# Shaping a nanobody against a bacterial GRAM domain-containing protein

The target, a bacterial GRAM domain-containing protein: MIHLTHGEDILKEGVANLQKSVETVGGKLYLTNQRLVFRAHALNVQGGVTEIPLAQVCKLTKCWTKLFGVIPLYPNSLAISTHDNAVFRFVLFGRDSWRAAIAERIGTRA

The starting nanobody: EVQLVESGGGLVQPGGSLRLSCAASGFTGIFLGSSWVRQAPGKGLEWIGRIDDRGNTNYNPSLESLVTISRDNSKNTLYLQMNSLRAEDTATYYCARLVLIRDSGGYYHFMVVWGQGTTVTVSS

Computed backbone of the complex, before any changes:
Amino acid sequence: MIHLTHGEDILKEGVANLQKSVETVGGKLYLTNQRLVFRAHALNVQGGVTEIPLAQVCKLTKCWTKLFGVIPLYPNSLAISTHDNAVFRFVLFGRDSWRAAIAERIGTRA
Amino acid sequence: EVQLVESGGGLVQPGGSLRLSCAASGFTGIFLGSSWVRQAPGKGLEWIGRIDDRGNTNYNPSLESLVTISRDNSKNTLYLQMNSLRAEDTATYYCARLVLIRDSGGYYHFMVVWGQGTTVTVSS
């Protein structure tokens, strides 16, 4: 469960892993009409929540899930790039559906 | 807990062949994609190839003619067949896998696992 702001609705949710360096963090990814929110299963709201405002998203790239950035395993990751040059890599079920849903909200034709 | 164990390494003469195995234990989920990698003494990791849950393979182009990756789903085992071995193939060989696993809370999540390696020495 995530705490919604005024006028905010959940549009899509699902299990995901946020990929950090040598480990992946299991949790749930939420798309709302305002932001992407990742909530880790094992952490509290303050320590286990990653928020990406939709206004900050500039690029959505399908990519491979890799060990150490080198060893390709499976083509089920989506990289979300922001205007401040951060990149958030999520391992997902149905990454094409996620990419399309996010793109629709940010107005990207591609 | 999921553990991968590589086996089948050893001493082999140049020109020989060898089949390595990667067996899983403690596994109650689904393997999605798997790779073989190697590390020669004093060198970095070299990707050999991969196989996915549908049986599709991709190989490092420099090794493609020398190697074949296969699996036996009934034994949760991954294989690497190597032919025409040379001294430069001396390395520790590792398997790495992406798994879909169900945790104690009933949630599915992805996990990357890999083994301790098996050593192949190609020498006359």
């Amino acid at each position: 469960m995530i705490h919604l702001t005024h006028g905010e609705d959940i549009l899509k949710e699902g299990v995901a892993n946020l990929q950090k360096s040598v480990e992946t963090v299991g949790g749930k990814l939420y798309l709302t009409n305002q932001r992407l929110v990742f909530r880790a299963h094992a952490l509290n709201v303050q320590g286990g929540v990653t928020e990406i405002p939709l206004a900050q998203v500039c690029k959505l790239t399908k990519c491979w899930t890799k060990l150490f950035g080198v060893i390709p395993l499976y083509p089920n990751s989506l990289a979300i790039s922001t205007h401040d040059n951060a990149v958030f890599r999520f391992v997902l079920f149905g990454r094409d559906s996620w990419r399309a849903a996010i793109a629709e909200r940010i107005g990207t034709r591609a | 807990e999921v553990q991968l164990v590589e086996s089948g390494g050893g001493l082999v003469q140049p020109g020989g062949s060898l089949r390595l195995s990667c067996a899983a234990s403690g596994f109650t989920g689904i393997f999605l994609g798997s790779s073989w990698v190697r590390q020669a003494p004093g060198k970095g990791l070299e990707w050999i190839g991969r196989i996915d849950d549908r049986g599709n393979t991709n190989y490092n182009p420099s090794l493609e003619s020398l190697v074949t990756i296969s699996r036996d789903n009934s034994k949760n085992t991954l294989y690497l067949q190597m032919n025409s071995l040379r001294a430069e193939d001396t390395a520790t060989y590792y398997c790495a896998r992406l798994v879909l696993i169900r945790d104690s809370g009933g949630y599915y999540h992805f996990m990357v696992v890999w083994g301790q390696g098996t050593t192949v020495t190609v020498s006359s």

Much of the site lies along target residues W64 to Y74, a largely hydrophobic stretch met by all three of the nanobody's binding loops (CDRs) and by its framework. CDR3 also reaches target N17, H41 and the patch formed by V91, L92 and F93. Numbering is sequential along each chain and follows no antibody scheme.

Every structure and outcome here is computed, with nothing measured at the bench. Each candidate is made from the best design so far and compared with it, and its swaps carry forward only where stated.

## S35Q and R50I

What do S35Q and R50I mean for predicted binding?

Decline, and a large one. Binder S35 in CDR1 hydrogen-bonds to the backbone of target P72, while R50 in CDR2 bonds to the backbone of target L73 and rests against W64. The candidate cannot be placed reliably on the target. Backbone bonds demand precise reach, which these replacements may lack.

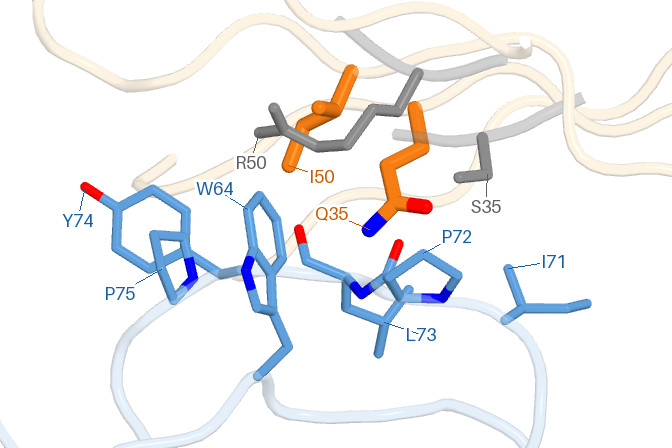
S35Q and R50I near target W64, P72 and L73, with old side chains gray, new ones orange and target residues blue. In every panel, a dashed line is a polar contact in that particular model; the text goes by what most predictions agree on, which may be fewer bonds.

## Y107N

Is Y107N an upgrade?

No, the prediction is more of a sidegrade. This CDR3 position lies against target H41 as either tyrosine or asparagine, suggesting that the contact does not need an aromatic ring.

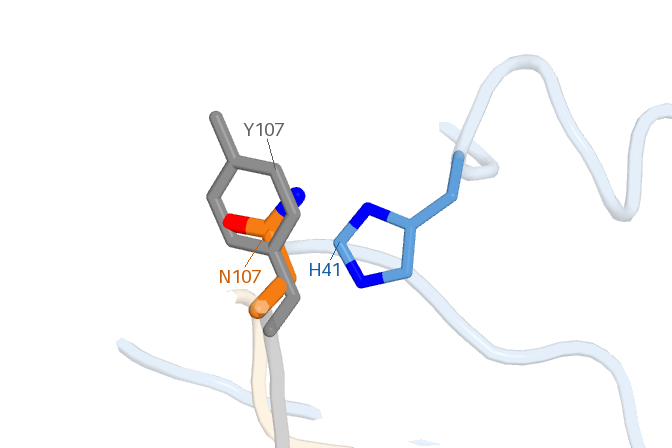
Y107N beside target H41.

## S34K and R97L

What do S34K and R97L do to the interaction?

They are predicted to loosen it. Binder S34 in CDR1 and R97 in CDR3 only graze target L73; L97 still does, while K34 has no lasting contact. Elsewhere, binder W47 gains target I71, but R50 loses its bond to target L73 and D52 leaves target Y74. The harm may therefore be indirect, through a shift in CDR2.

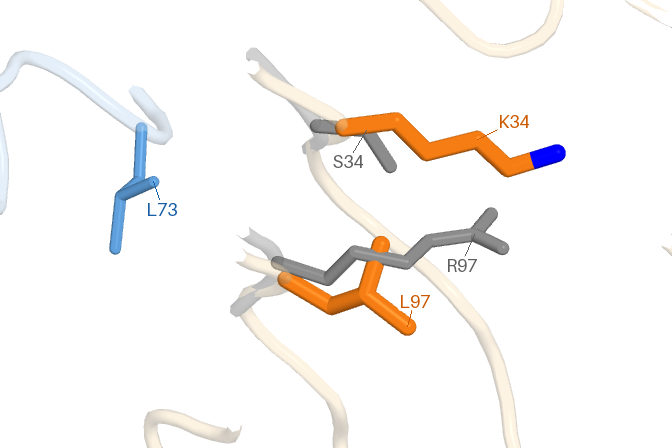
S34K and R97L near target L73.

## A96F

Could A96F weaken the interaction?

Yes, it is expected to weaken it greatly. At the base of CDR3, A96 just brushes target L67 and L73, and phenylalanine there yields no dependable model of the complex. Those leucines suit a hydrophobic ring chemically, but there is probably no room for one.

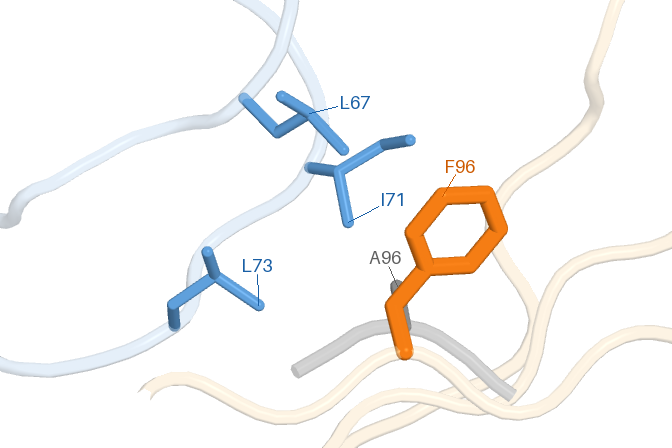
A96F with target L67, I71 and L73.

## L98I

Should L98I be considered a downgrade?

Yes, a severe predicted downgrade. L98 in CDR3 nestles against target T65, L73 and Y74, whereas the isoleucine candidate finds no convincing fit. Isoleucine is the same size but branches nearer the backbone, so shape seems to matter here.

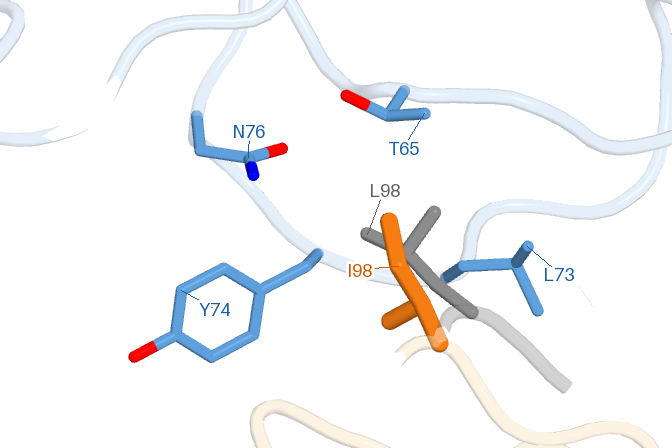
L98I among target T65, L73, Y74 and N76.

## S104Y

Which word describes the effect of S104Y on predicted binding?

Negligible. Neither serine nor tyrosine keeps contact with the target from this CDR3 position, so the added ring apparently has nothing to grip.

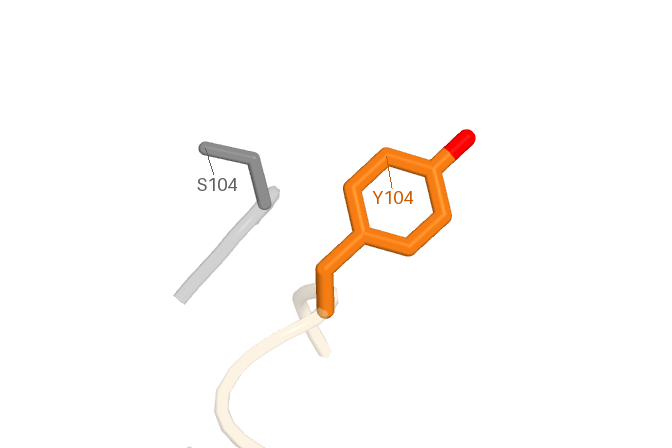
S104Y, with no target residue near enough to draw.

## L100Y

Is L100Y an upgrade?

Yes, a predicted upgrade, and it carries forward. Both leucine and tyrosine at this CDR3 position press against target F93. The partner is unchanged, but a broad aromatic ring may fit against phenylalanine better than a branched aliphatic chain does.

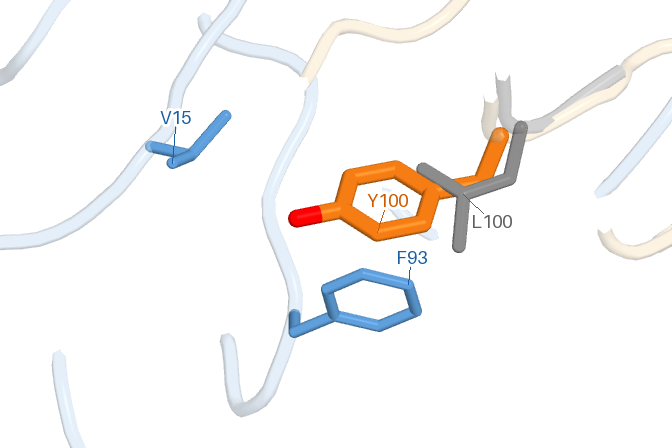
L100Y with target V15 and F93.

## D52T and Y100H

What happens to the interaction with D52T and Y100H?

It loosens sharply in the prediction. Binder D52 in CDR2 sits against target Y74, and Y100 against target F93; after the swaps, the binding arrangement is uncertain. Threonine removes a charge and histidine offers a smaller, more polar ring, so either could be responsible.

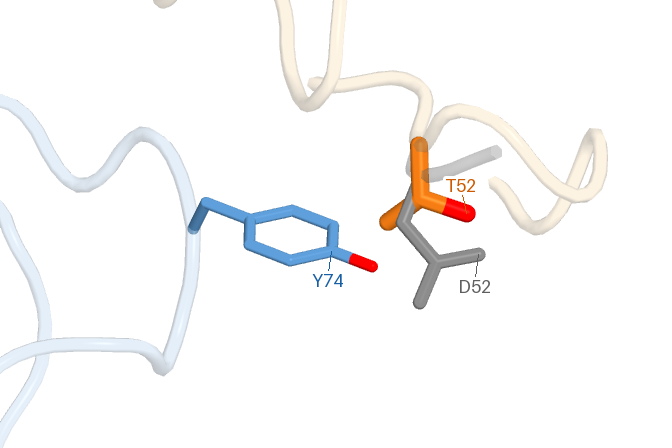
D52T beside target Y74.

## F110I and V112Y

Could F110I and V112Y weaken the interaction?

Yes, predicted binding is far weaker. In CDR3, F110 lies across target N17, V91, L92 and F93. Isoleucine keeps the backbone hydrogen bond to N17, but its packing shrinks to V91 and F93. Binder Y112 retains valine's partners, target L67 and L73, and adds T24, T65 and K66. Lost coverage at 110 or crowding at 112 could explain the result; touching more residues does not ensure a better fit.

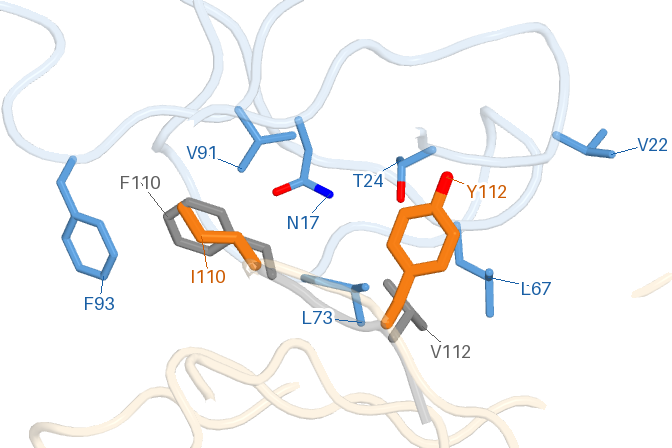
F110I and V112Y with target N17, T24, L67, L73, V91 and F93.

## Y107N and F110T

Does pairing Y107N with F110T count as a downgrade?

Yes, a large computed downgrade. Binder Y107 meets target H41 and F110 covers the patch around target F93, but the candidate has no trustworthy placement. Since Y107N alone is neutral in the starting design, suspicion falls on putting small, polar threonine over a hydrophobic surface.

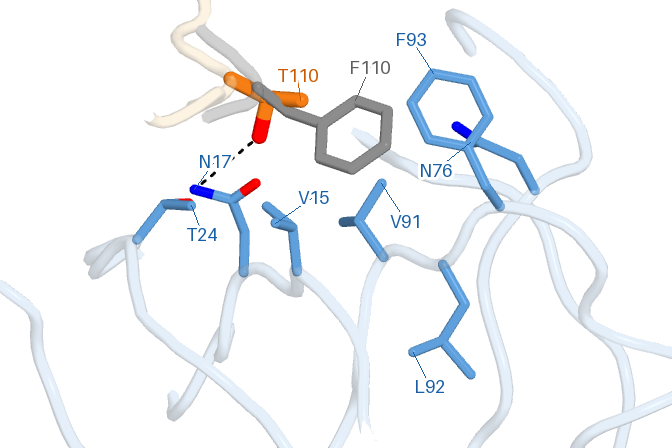
F110T near target N17, V91, L92 and F93.

## F31I and Y107N

What do F31I and Y107N bring to predicted binding?

Improvement, and both swaps are kept. Position 31 in CDR1 has no stable target contact before or after, and N107 still meets target H41. Elsewhere, binder L32 gains target F93 and binder Y108 gains target V15, hinting that the loops settle differently. F31I may contribute, but it is never tried alone, and the lone Y107N test predates Y100.

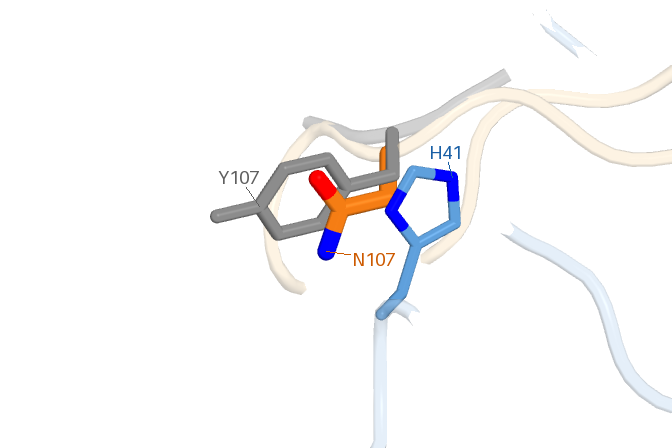
Y107N next to target H41.

## N58D and G105S

Are N58D and G105S an upgrade?

No, they amount to a predicted sidegrade. Position 58 in CDR2 skims target W64 either way, and position 105 in CDR3 still has no regular partner. Binder R50 loses its bond to the backbone of target L73 without an evident net cost.

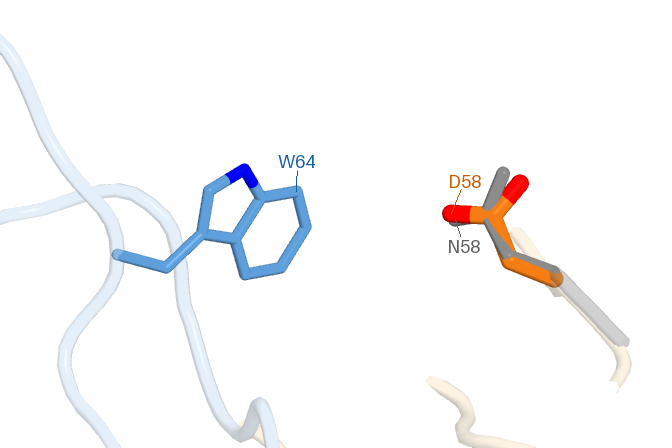
N58D beside target W64.

## G33P and V112L

What do G33P and V112L do to the interaction?

They are expected to loosen it drastically. G33 in CDR1 lightly touches target L73 and Y74, and binder V112 fits against target L67 and L73. No reliable complex emerges after the swaps. Proline may restrict the backbone, or the longer leucine may crowd its neighbours.

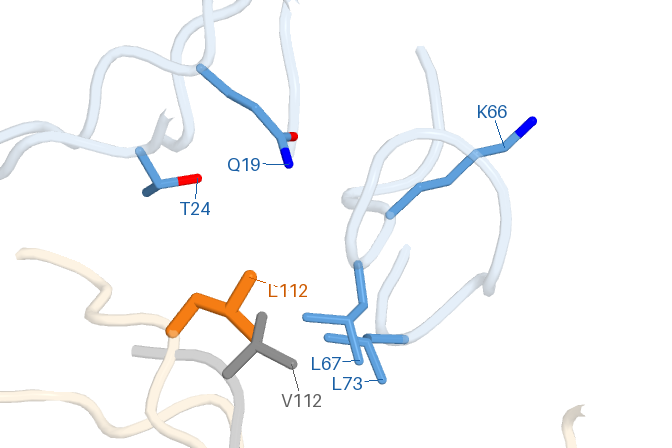
V112L with target K66, L67 and L73.

## G33T

Could G33T weaken the interaction?

Yes, the modelled interaction is much weaker. Where glycine makes only glancing contact, threonine presses on target L73 and Y74 and hydrogen-bonds to the L73 backbone. However, binder S35 loses its bond to target P72, and D53 its packing against target Y74. A side chain here seems to displace more valuable contacts, which would also fit the proline result.

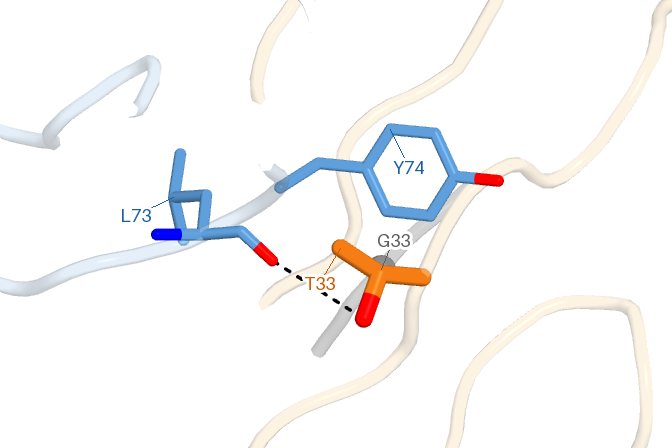
G33T beside target L73 and Y74.

## V99L and M111E

Should V99L with M111E be considered a downgrade?

No, it is a predicted upgrade, and both CDR3 swaps join the best design so far. Position 99 still lacks a lasting target contact, position 111 still grazes target N17, and binder Y108 stops packing against target V15. The contacts do not explain the gain.

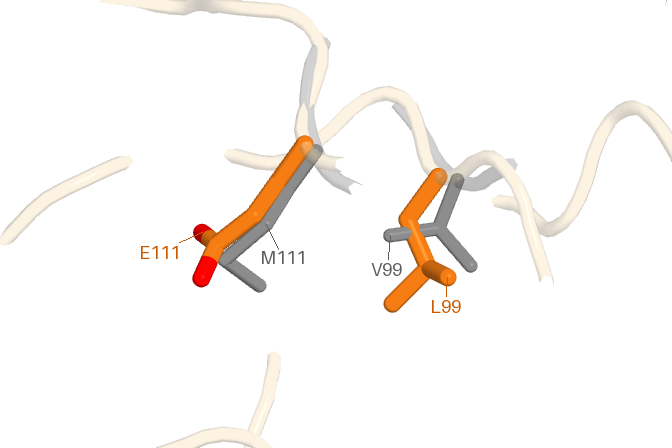
V99L and M111E, with no target residue near enough to draw.

## Y108H and F110M

Which word sums up predicted binding after Y108H and F110M?

Decline, by a wide margin. Binder Y108 in CDR3 has a backbone hydrogen bond to target H41, whereas histidine merely brushes target V15. M110 keeps the bond to target N17 and covers V91, L92 and F93, but no longer packs against N17. Binder L32 also loses target F93. Flexible methionine may be a poor substitute for a flat ring, though either swap could do the damage.

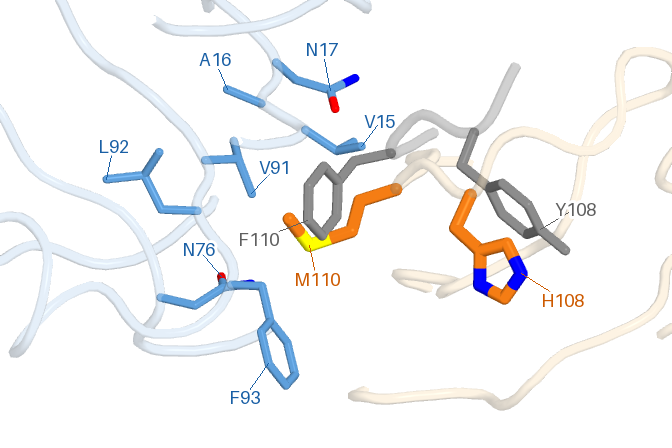
Y108H and F110M with target V15, N17, V91, L92 and F93.

## L32G and Y100L

Are L32G and Y100L an upgrade?

No, they are a steep predicted downgrade. Binder L32 in CDR1 bridges target Y74 and F93, and Y100 now spans target V15 and F93; the candidate cannot be positioned with confidence. Y100L undoes an earlier gain, but the starting design tolerates that leucine, so removing the side chain at 32 probably adds to the loss.

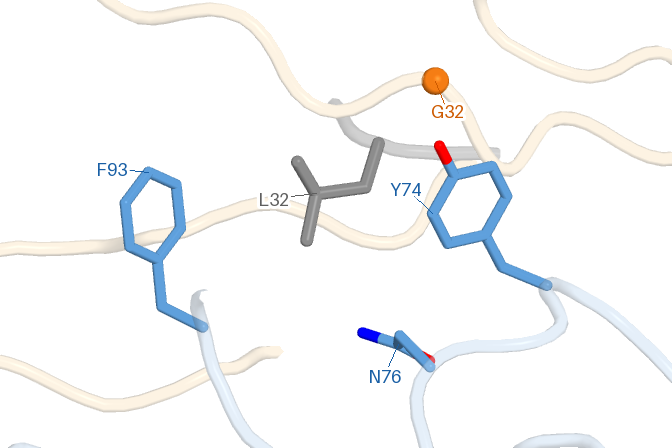
L32G near target Y74, N76 and F93.

## N58G and H109Y

How do N58G and H109Y affect the interaction?

Not notably; it is predicted to hold. Glycine gives up a faint touch on target W64, while tyrosine in CDR3 skims target V15, N17 and G26 just as histidine does. Binder Y108 regains target V15 and R50 loses its bond to target L73, changes that may be minor or may cancel.

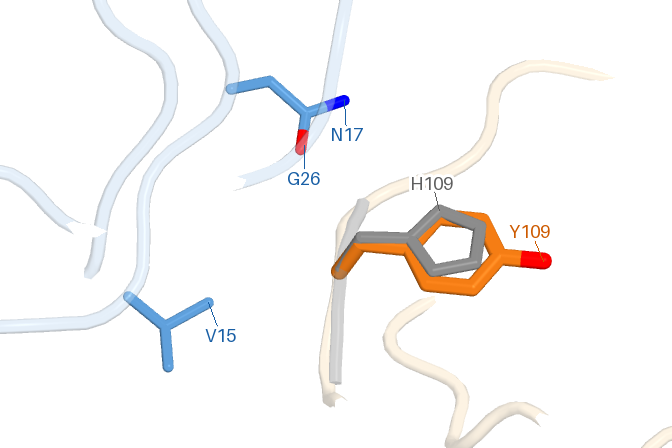
H109Y with target V15, N17 and G26.

## L98K and Y108S

Could L98K and Y108S weaken the interaction?

Yes, they are predicted to weaken it severely. Binder L98 rests on target T65, L73 and Y74, and Y108 bonds to target H41, but the candidate gives no credible bound arrangement. Burying lysine's charge in leucine's place is a plausible cause, although losing the ring at 108 may also matter.

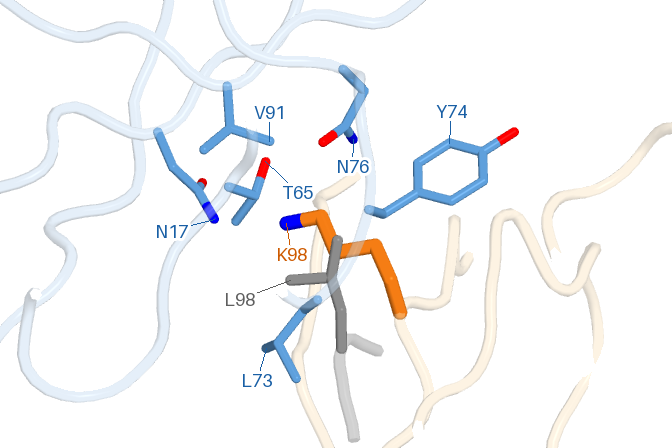
L98K among target T65, L73, Y74 and N76.

## What does this target want from a binder?

The best design overall carries F31I, V99L, L100Y, Y107N and M111E, and is predicted to bind far better than the start, with a confidently modelled interface.

Its sequence: EVQLVESGGGLVQPGGSLRLSCAASGFTGIILGSSWVRQAPGKGLEWIGRIDDRGNTNYNPSLESLVTISRDNSKNTLYLQMNSLRAEDTATYYCARLLYIRDSGGNYHFEVVWGQGTTVTVSS

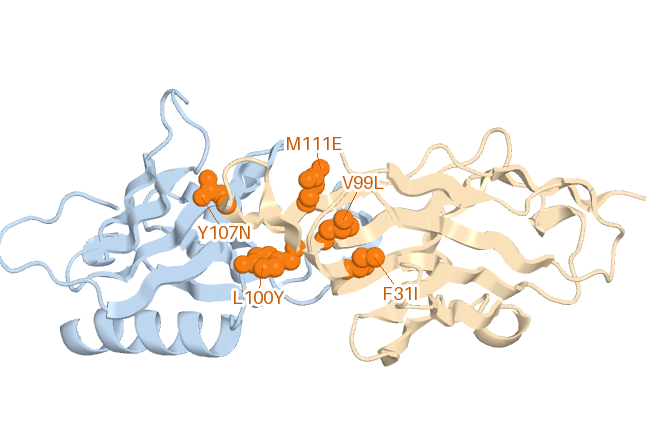
The final complex, with the target pale blue, the binder pale orange and side chains that differ from the start as orange spheres.

The predictions favor closely fitted hydrophobic side chains. Around target F93, that means aromatic rings at binder Y100 and F110, with L32 bridging to target Y74. Around target L73, it means leucine at binder 98 and compact valine at 112. Framework V37, L45, W47 and W114 cover target L67, F68, I71 and P72, though no swap tests them.

They also favor keeping the polar residues beside this core: binder S35 bonding to the backbone of target P72, D52 and D53 at target Y74, and R50 against target W64, although its bond to target L73 appears dispensable. Binder positions 58, 104, 105, 107 and 109 tolerate the swaps tried, and gains can come from pairs of swaps with little direct contact.

The predictions argue against enlarging binder G33 or A96 and against reshaping L98. Every candidate that replaces F110 or V112 also fares far worse, though always alongside another swap. The pattern favors preserving the fit of the core over adding contacts that disturb it.